# An antibody Fv against the tail terminator, mutation by mutation

The starting design is an antibody Fv that sits across a helix of its target, the tail terminator, and reaches onto the strands and loops on either side. Nothing here is measured in an experiment: both structures and binding effects are computed.

Target sequence: MEAPITFPDVERLIIDNLKFRSEFAGVEIDNRPAADFDGKRKAVLVSRTGGAWVDDLHLDQPLVELEVYGPDKTAAHALSLLVRTALLQLRGTVYGSAVVHDVVETEAVRWFPDFNRPGANRYRTTVWLALRPVS

Starting design: VH: EVQLVESGGGVVQPGRSLRLSCAASGFTFSDYTMHWVRQAPGRGLEWVAVIFSLGNLAHYVDSVKGRFTISRDNSKNTLYLQMNSLRAEDTAVYFCASELSSKSDALEYWGQGTLVTVSS VL: DIQMTQSPSSLSASVGDRVTITCRASQSVYSKLNWYQQKPGKAPNLLIFAASRLQSGVPSRFSGSGSGTEFTLTISSLQPEDFAAYYCLQSLDSPYTFGQGTRLEIK

In silico complex, binder last:
């Protein structure tokens, strides 16, 4: 009996894509905010917010939100544009048991105040990914 | 149950090569980041290398760059460390470790280690 | 490289004592700090991740605190099985770096 087909954690996939890149040195990258996070430092939070796993097509289509923070608005914006570039570079890459078939920007980088963290500098972008198993 | 089992350690002369293996079970090996960590006898822990699931990208501590190569064979659920041009200071117990969960890059599971002794 | 400095290097204590071990980073690692326990002849075990979060199966007498450059591991009431070496690890940037370790011995 063969093991069921599974897809890798898309949040980890994206974190691994950003981690250790020279442009993200010293940037906090995670799928969960630190306990003391006030939104006033360079950070990228990665969250799967939706999308469907389509078993009949052997396809996962996660919708992923990227929240990008900085010590000021200019820094947060600049970091968000670097994140956008890195996300688009995922097309055609292999991550574990999956191929990233496509990456589609569904919300462009936009200023999006964090009502839960007064004075934080946040930009947000949303992408859809299409993941298929490696043959 | 997650298991990591290292093998391939031994006694070798300086300048020689050795390949370590780490057999993995109990998880989808190909989807997770894997590490090598070493510990010289009576000394502390030293991180050696990482291999990501993304394109099998790898990073190394400076002291082993150009001499050691981390790799993985996902069809065999096995992590490797090819150690070339071995030096006396490479003498250590070598552990493999994994980042299996969304625990902020923590090394959650460890093997029991394999001893490498480099001496003339 | 981010350097991690632990203090003390060794510590003697009695069962029931409260023990505190400190780890200082050469630059901010935010909350990307993990604590490990290693008993003689064994592999390390993860105790604390993300500076303060307790790993599953670890007794609640262990706790972690701190962020940025200064972190502490606390054992609230020392048990016989807690006599071991303890290491912090920063996982913000490559290369990952451990503190030099703290040896906790029975008094």
């Amino acid at each position: 009996m063969e093991a069921p087909i599974t897809f890798p954690d898309v949040e980890r996939l994206i974190i691994d894509n950003l981690k250790f890149r020279s442009e993200f040195a010293g940037v906090e990258i995670d799928n969960r905010p630190a306990a003391d996070f006030d939104g006033k430092r360079k950070a990228v939070l990665v969250s799967r917010t939706g999308g469907a796993w389509v078993d009949d097509l052997h396809l996962d289509q996660p919708l992923v939100e990227l929240e990008v923070y900085g010590p000021d608005k200019t820094a947060a914006h600049a970091l968000s544009l670097l994140v956008r570039t890195a996300l688009l570079q995922l097309r055609g890459t292999v991550y574990g048991s999956a191929v990233v078939h496509d990456v589609v920007e569904t919300e462009a980088v936009r200023w999006f105040p964090d009502f839960n963290r007064p004075g934080a500098n946040r930009y947000r972008t949303t992408v859809w990914l299409a993941l298929r198993p490696v043959s | 149950e997650v298991q990591l089992v290292e093998s391939g350690g031994g006694v070798v002369q300086p300048g020689r090569s050795l390949r370590l293996s780490c057999a993995a079970s109990g998880f989808t090996f190909s989807d997770y980041t894997m590490h090598w960590v070493r510990q010289a006898p009576g000394r502390g822990l030293e991180w050696v290398a990482v291999i990501f699931s993304l394109g099998n990208l790898a990073h190394y501590v400076d002291s082993v760059k150009g001499r050691f190569t981390i790799s993985r064979d996902n069809s065999k659920n096995t992590l490797y460390l090819q150690m070339n041009s071995l030096r006396a200071e490479d003498t250590a117990v070598y552990f493999c470790a994994s980042e299996l969960s969304s625990k902020s890059d923590a090394l959650e599971y460890w093997g029991q280690g394999t001893l490498v002794t480099v001496s003339s | 490289d981010i350097q991690m400095t632990q203090s003390p290097s060794s510590l003697s204590a009695s069962v029931g004592d409260r023990v505190t071990i400190t780890c200082r980073a050469s630059q901010s690692v935010y909350s990307k700090l993990n604590w490990y326990q290693q008993k003689p002849g064994k592999a390390p075990n993860l105790l604390i991740f993300a500076a303060s979060r307790l790993q599953s199966g670890v007794p609640s007498r262990f706790s972690g605190s701190g962020s940025g450059t200064e972190f502490t591991l606390t054992i609230s009431s020392l048990q016989p099985e807690d006599f071991a070496a303890y290491y912090c690890l920063q996982s913000l940037d490559s290369p990952y770096t451990f503190g030099q370790g703290t040896r906790l011995e029975i008094k």

Numbering is sequential along each chain rather than following an antibody scheme. Binder residues carry a VH or VL label, and unlabelled residues belong to the target.

Along the helix, VH E99 and VH D105 form salt bridges with target R12 and K19, respectively, while both chains surround F20. On one flank, VH CDR-H1 and CDR-H2 lie along the stretch from V94 to S97. On the other, the VL loops meet the region from G26 to R32.

Each round mutates the parent sequence, meaning the best design so far, and is judged against it.

## VH at K19 and the G96 loop

Round 1 makes VH D105N in CDR-H3, and predicted binding is weaker. The asparagine still rests against target K19, but a neutral amide cannot keep the aspartate's salt bridge, which probably explains the loss. Hydrogen bonds from VH T33 to D16 and VH S53 to G96 also disappear.

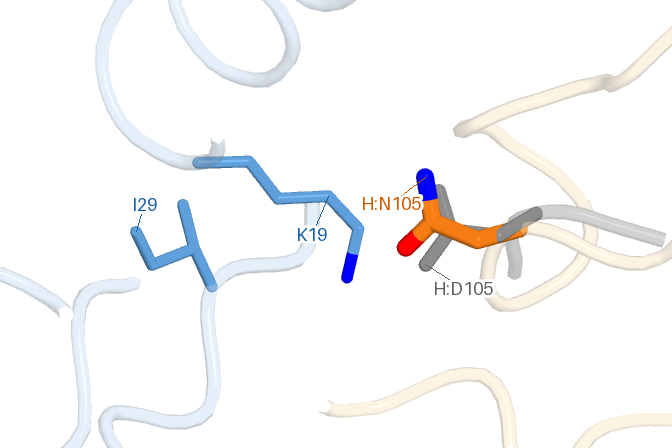
VH D105N near target K19 and I29, with the old side chain in gray, the new one in orange and target residues in blue. Each close-up shows one of several predicted models, with close polar atoms joined by dashes; the text goes by what most predictions agree on, which may be fewer bonds.

In round 2, VH S30Y in CDR-H1 is expected to hurt. The serine sits against target G96, whereas the tyrosine finds no lasting partner. The Fv shifts and VH D31 loses its hold on P8 and S97, suggesting that the ring is too bulky here.

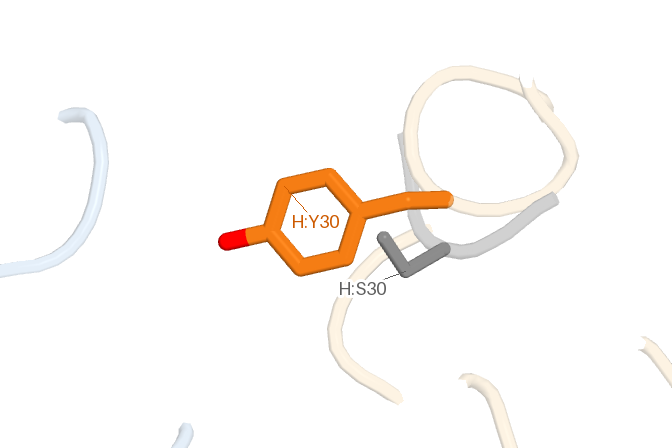
VH S30Y, with the old binder laid onto the new pose and no target residue close enough to draw.

Round 3 tries VH S53R in CDR-H2, and computed binding goes down. The serine lies against target Y95 and shares a backbone-to-backbone hydrogen bond with G96. In a shifted pose, the arginine gives up both and lies against R12, where two positive charges probably add to the cost.

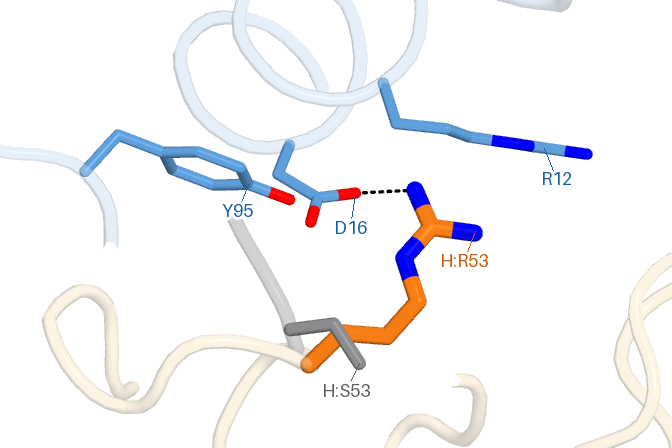
VH S53R with target R12, D16 and Y95, the old binder superposed on the new pose.

## The VL loops and CDR-H3

Round 4 combines VL Y30I/R53I/S94Y, one mutation in each VL CDR, and is predicted to weaken binding. VL Y30 hydrogen-bonds to the G26 backbone and leans on E28 and R41, while the isoleucine only grazes G26. VL I53 removes a like-charge pairing with R32, but also the contact itself. VL Y94 trades packing against F20 for a glancing touch on K19. Any of these could be responsible.

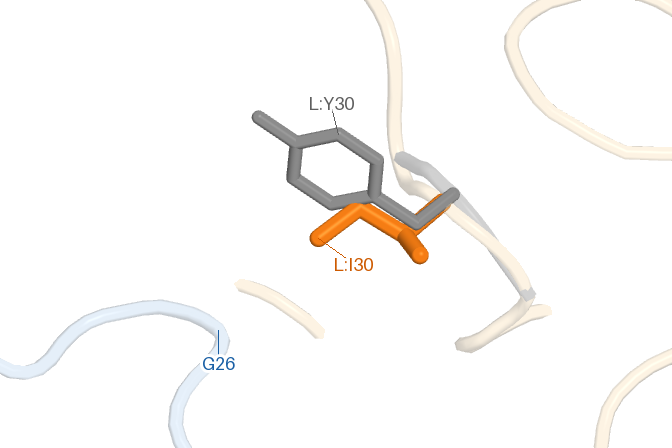
VL Y30I beside target G26, with the old binder laid onto the new pose.

With VH F52D/S104G/D105N, round 5 is expected to give a weaker binder. In CDR-H2, VH F52 covers target D16 and F20, and the aspartate holds neither; an acid is plausibly a poor neighbor for both. In CDR-H3, VH G104 lacks the hydroxyl of the serine and loses the hydrogen bond to D30, while VH N105 reduces the K19 salt bridge to a hydrogen bond. Round 1 suggests that this last mutation contributes.

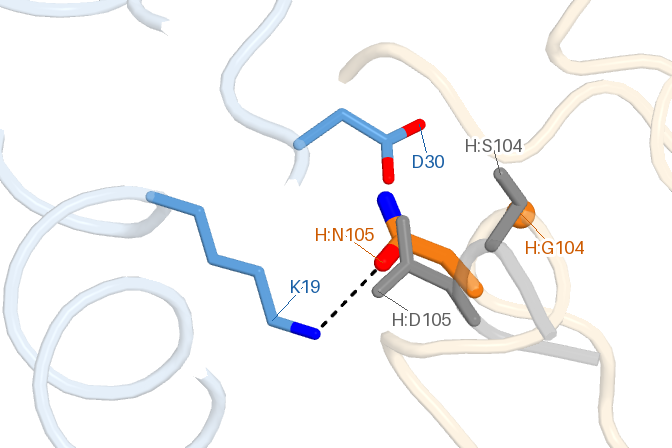
VH S104G/D105N with target K19 and D30.

Round 6 makes VH S102V in CDR-H3, and predicted binding is weaker. The serine just brushes target N31, and the valine makes similarly faint contact with D9, R12 and N31. These contacts do not explain the result.

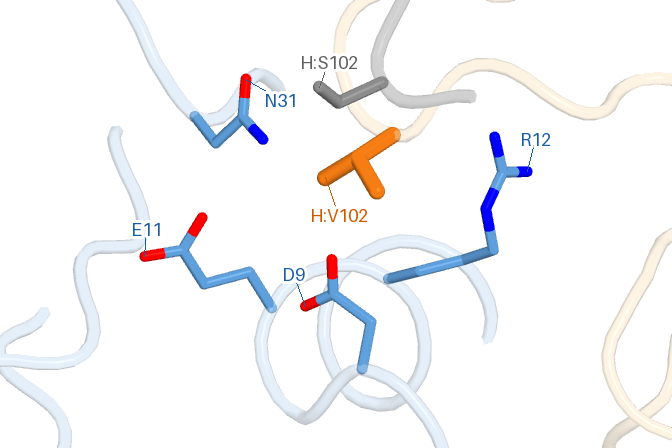
VH S102V among target D9, E11, R12 and N31.

Round 7 joins VH T28S/E99M with VL S91T, and computed binding goes up. VH S28 drops a marginal contact with target T6. VH M99 gives up the glutamate's salt bridge and backbone hydrogen bond to R12 and only skims that residue, but VH D105 now pairs with R12 as well as K19. In CDR-L3, VL T91 turns a faint K19 contact into a backbone hydrogen bond, while VL Y96 loses its own hydrogen bond to K19.

One aspartate serving both basic residues may make the glutamate dispensable, though no single mutation can be credited. All three enter the parent sequence.

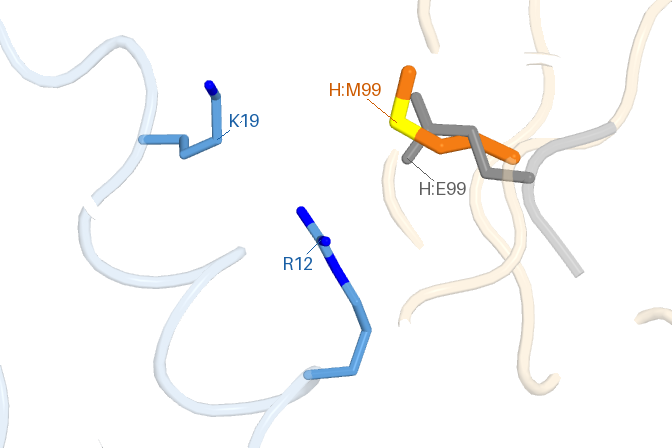
VH E99M with target R12 and K19.

## CDR-H2 and its neighbors at Y95

In round 8, VH S30Q/S53N/S101Y is predicted to weaken binding greatly. VH Q30 leaves target G96, and VH N53 hydrogen-bonds to Y95 but loses the backbone pairing with G96. VH Y101 stays against R12 without the serine's hydrogen bond to D9. VH D31 also releases P8 and S97, so the larger side chains seem collectively to unseat this flank.

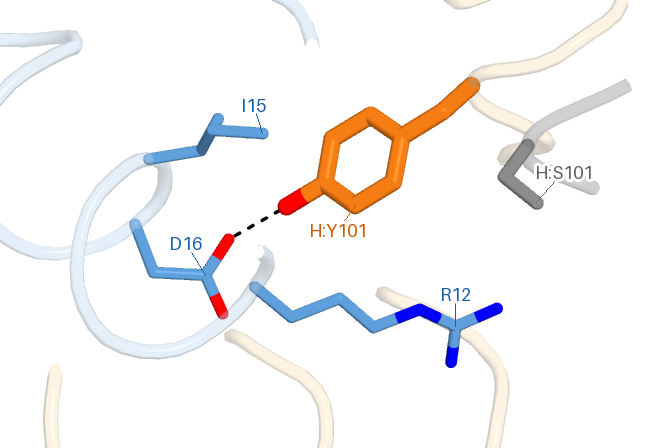
VH S101Y with target R12, I15 and D16, the old binder overlaid on the new pose.

Round 9 tests VH S53M alone, and predicted binding is much weaker. The methionine lies against target Y95 and G96, yet the backbone bond to G96 is gone, as is the one between VH G55 and V94. Side-chain packing apparently cannot replace a close fit between the two backbones.

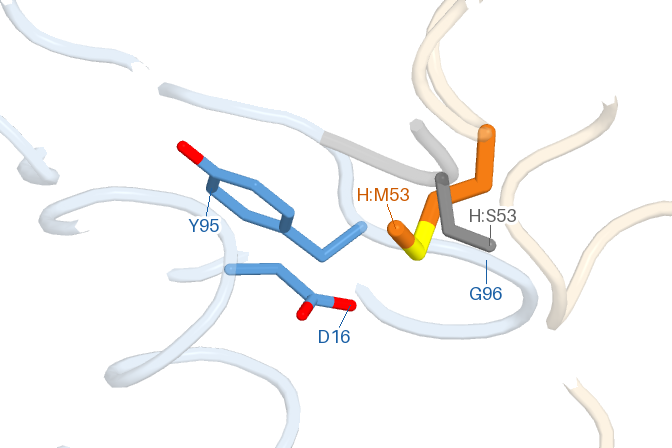
VH S53M beside target D16, Y95 and G96.

## Around target E28 and F20

Round 10 introduces VL Y30D in CDR-L1, and computed binding goes down sharply. The tyrosine rests on both target E28 and R41. The aspartate gains a salt bridge with R41 but also brings its negative charge close to E28, and that repulsion may outweigh the gain.

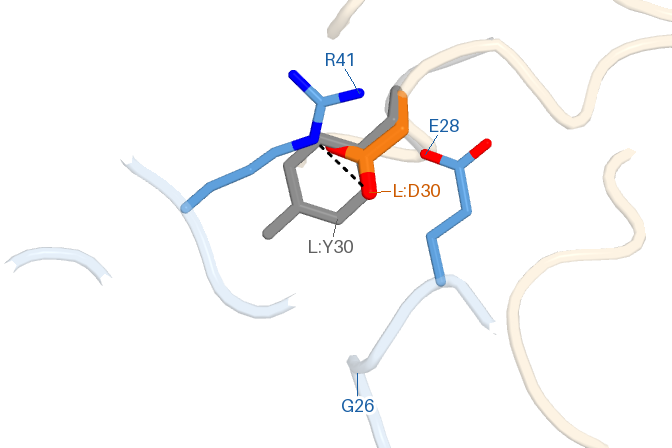
VL Y30D with target G26, E28 and R41.

Round 11 pairs VH F52N with VL D93S/Y96I and is expected to hurt badly. VH N52 loses the ring's packing against target D16 and F20, keeping only slight contact with D16 and N17. VL I96 leaves K19 and F20, while VL S93 stays against A25 but loses the hydrogen bond to the G26 backbone. The pose shifts. Taking two aromatic rings off the helix is a likely cause, though neither is tested alone.

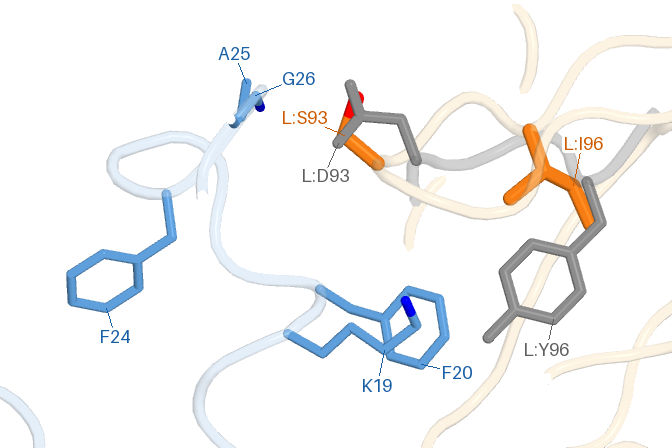
VL D93S/Y96I with target K19, F20, F24, A25 and G26.

For round 12, VH H59M with VL Y30K/T91Q, predicted binding is far weaker. In the parent sequence, VH H59 touches target F20, VL Y30 meets E28 and R41, and VL T91 has a backbone hydrogen bond with K19. The variant cannot be placed reliably on the target, so there are no new contacts to interpret.

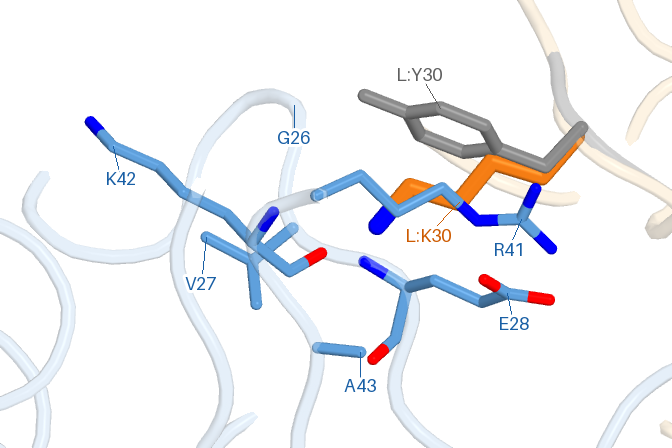
VL Y30K laid onto the earlier design's pose, near target G26, V27, E28 and R41.

Round 13 makes VL Y30G, which is predicted to strengthen binding. Glycine keeps only a trace of the tyrosine's contact with target E28 and R41, but VL S31 gains a backbone hydrogen bond with E28, and VL L92 settles against it too. Removing the side chain may let the neighboring residues approach without the charge that aspartate brings. The mutation joins the parent sequence.

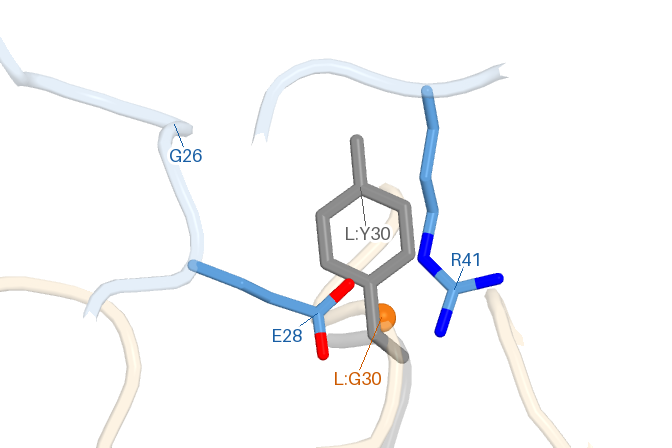
VL Y30G with target G26, E28 and R41.

## CDR-H2 and CDR-L3

With VH S53D in round 14, computed binding goes down steeply. The aspartate still lies against target Y95 and hydrogen-bonds to the G96 backbone, but the backbone-to-backbone bond is lost and its charge sits near D16. VH S30 and VH D31 lose contacts too. Every replacement tried here is larger than serine and breaks the same backbone bond, which points to a lack of room.

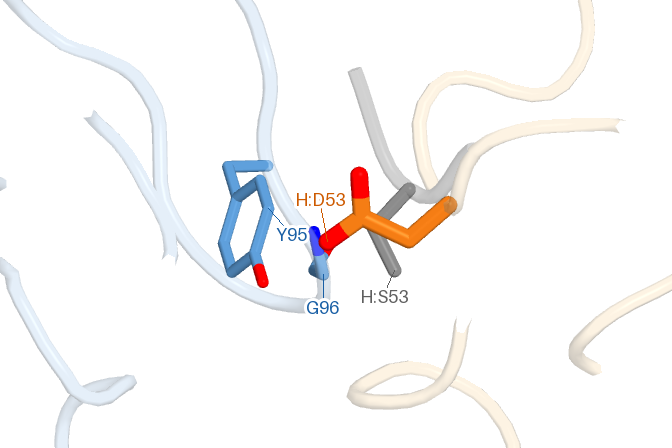
VH S53D beside target Y95 and G96.

Round 15 tries VL S94F in CDR-L3, and it is expected to help. The serine touches target F20, whereas the phenylalanine lies against K19, plausibly along the lysine's hydrocarbon stem. VH L57 picks up contact with F20 as VL Y96 loses it. The similar tyrosine in round 4 comes with other mutations and a different parent sequence, so that result need not conflict with this one. VL S94F is kept.

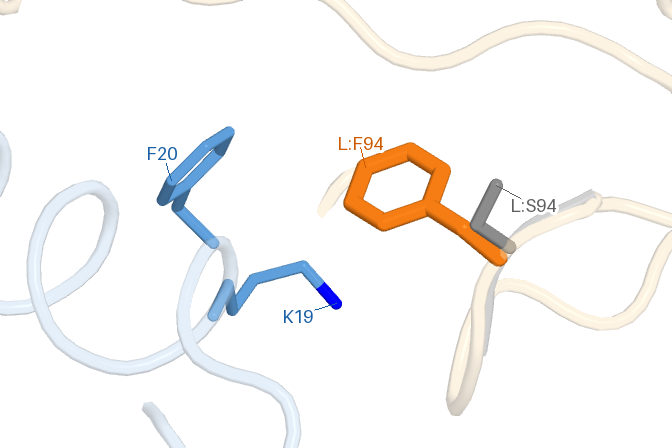
VL S94F with target K19 and F20.

## The whole interface

The best design carries VH T28S/E99M and VL Y30G/S91T/S94F, and it is expected to be a much stronger binder than the starting Fv. Its interface is modelled with confidence.

Final design: VH: EVQLVESGGGVVQPGRSLRLSCAASGFSFSDYTMHWVRQAPGRGLEWVAVIFSLGNLAHYVDSVKGRFTISRDNSKNTLYLQMNSLRAEDTAVYFCASMLSSKSDALEYWGQGTLVTVSS VL: DIQMTQSPSSLSASVGDRVTITCRASQSVGSKLNWYQQKPGKAPNLLIFAASRLQSGVPSRFSGSGSGTEFTLTISSLQPEDFAAYYCLQTLDFPYTFGQGTRLEIK

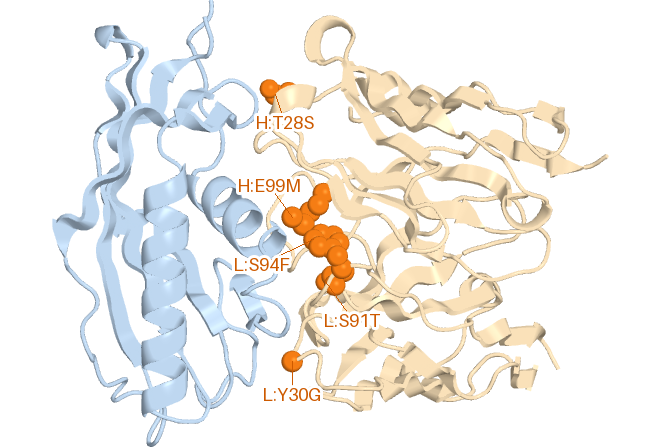
The final complex, with the target in pale blue, the binder in pale orange and side chains that differ from the start as orange spheres.

On the target helix, the predictions favor an acid at VH D105 that reaches both R12 and K19, with largely nonpolar packing nearby. VH M99 meets R12, VL F94 meets K19, and VH F52, VH L57 and VH H59 surround F20.

On the flanks, they favor small residues that let backbones come close. VH S53 and VH G55 pair with G96 and V94, supported by a small VH S30 and by VH D31 bonding to S97. Across the interface, glycine at VL 30 leaves E28 to its neighbors, while VL K32 supplies a positive partner for target D30.

The predictions argue against enlarging VH S30 or VH S53, neutralizing VH D105, or adding an acid beside target D16 or E28, even where it gains a salt bridge. They also discourage removing the ring of VH F52, although that evidence comes only from combined mutations.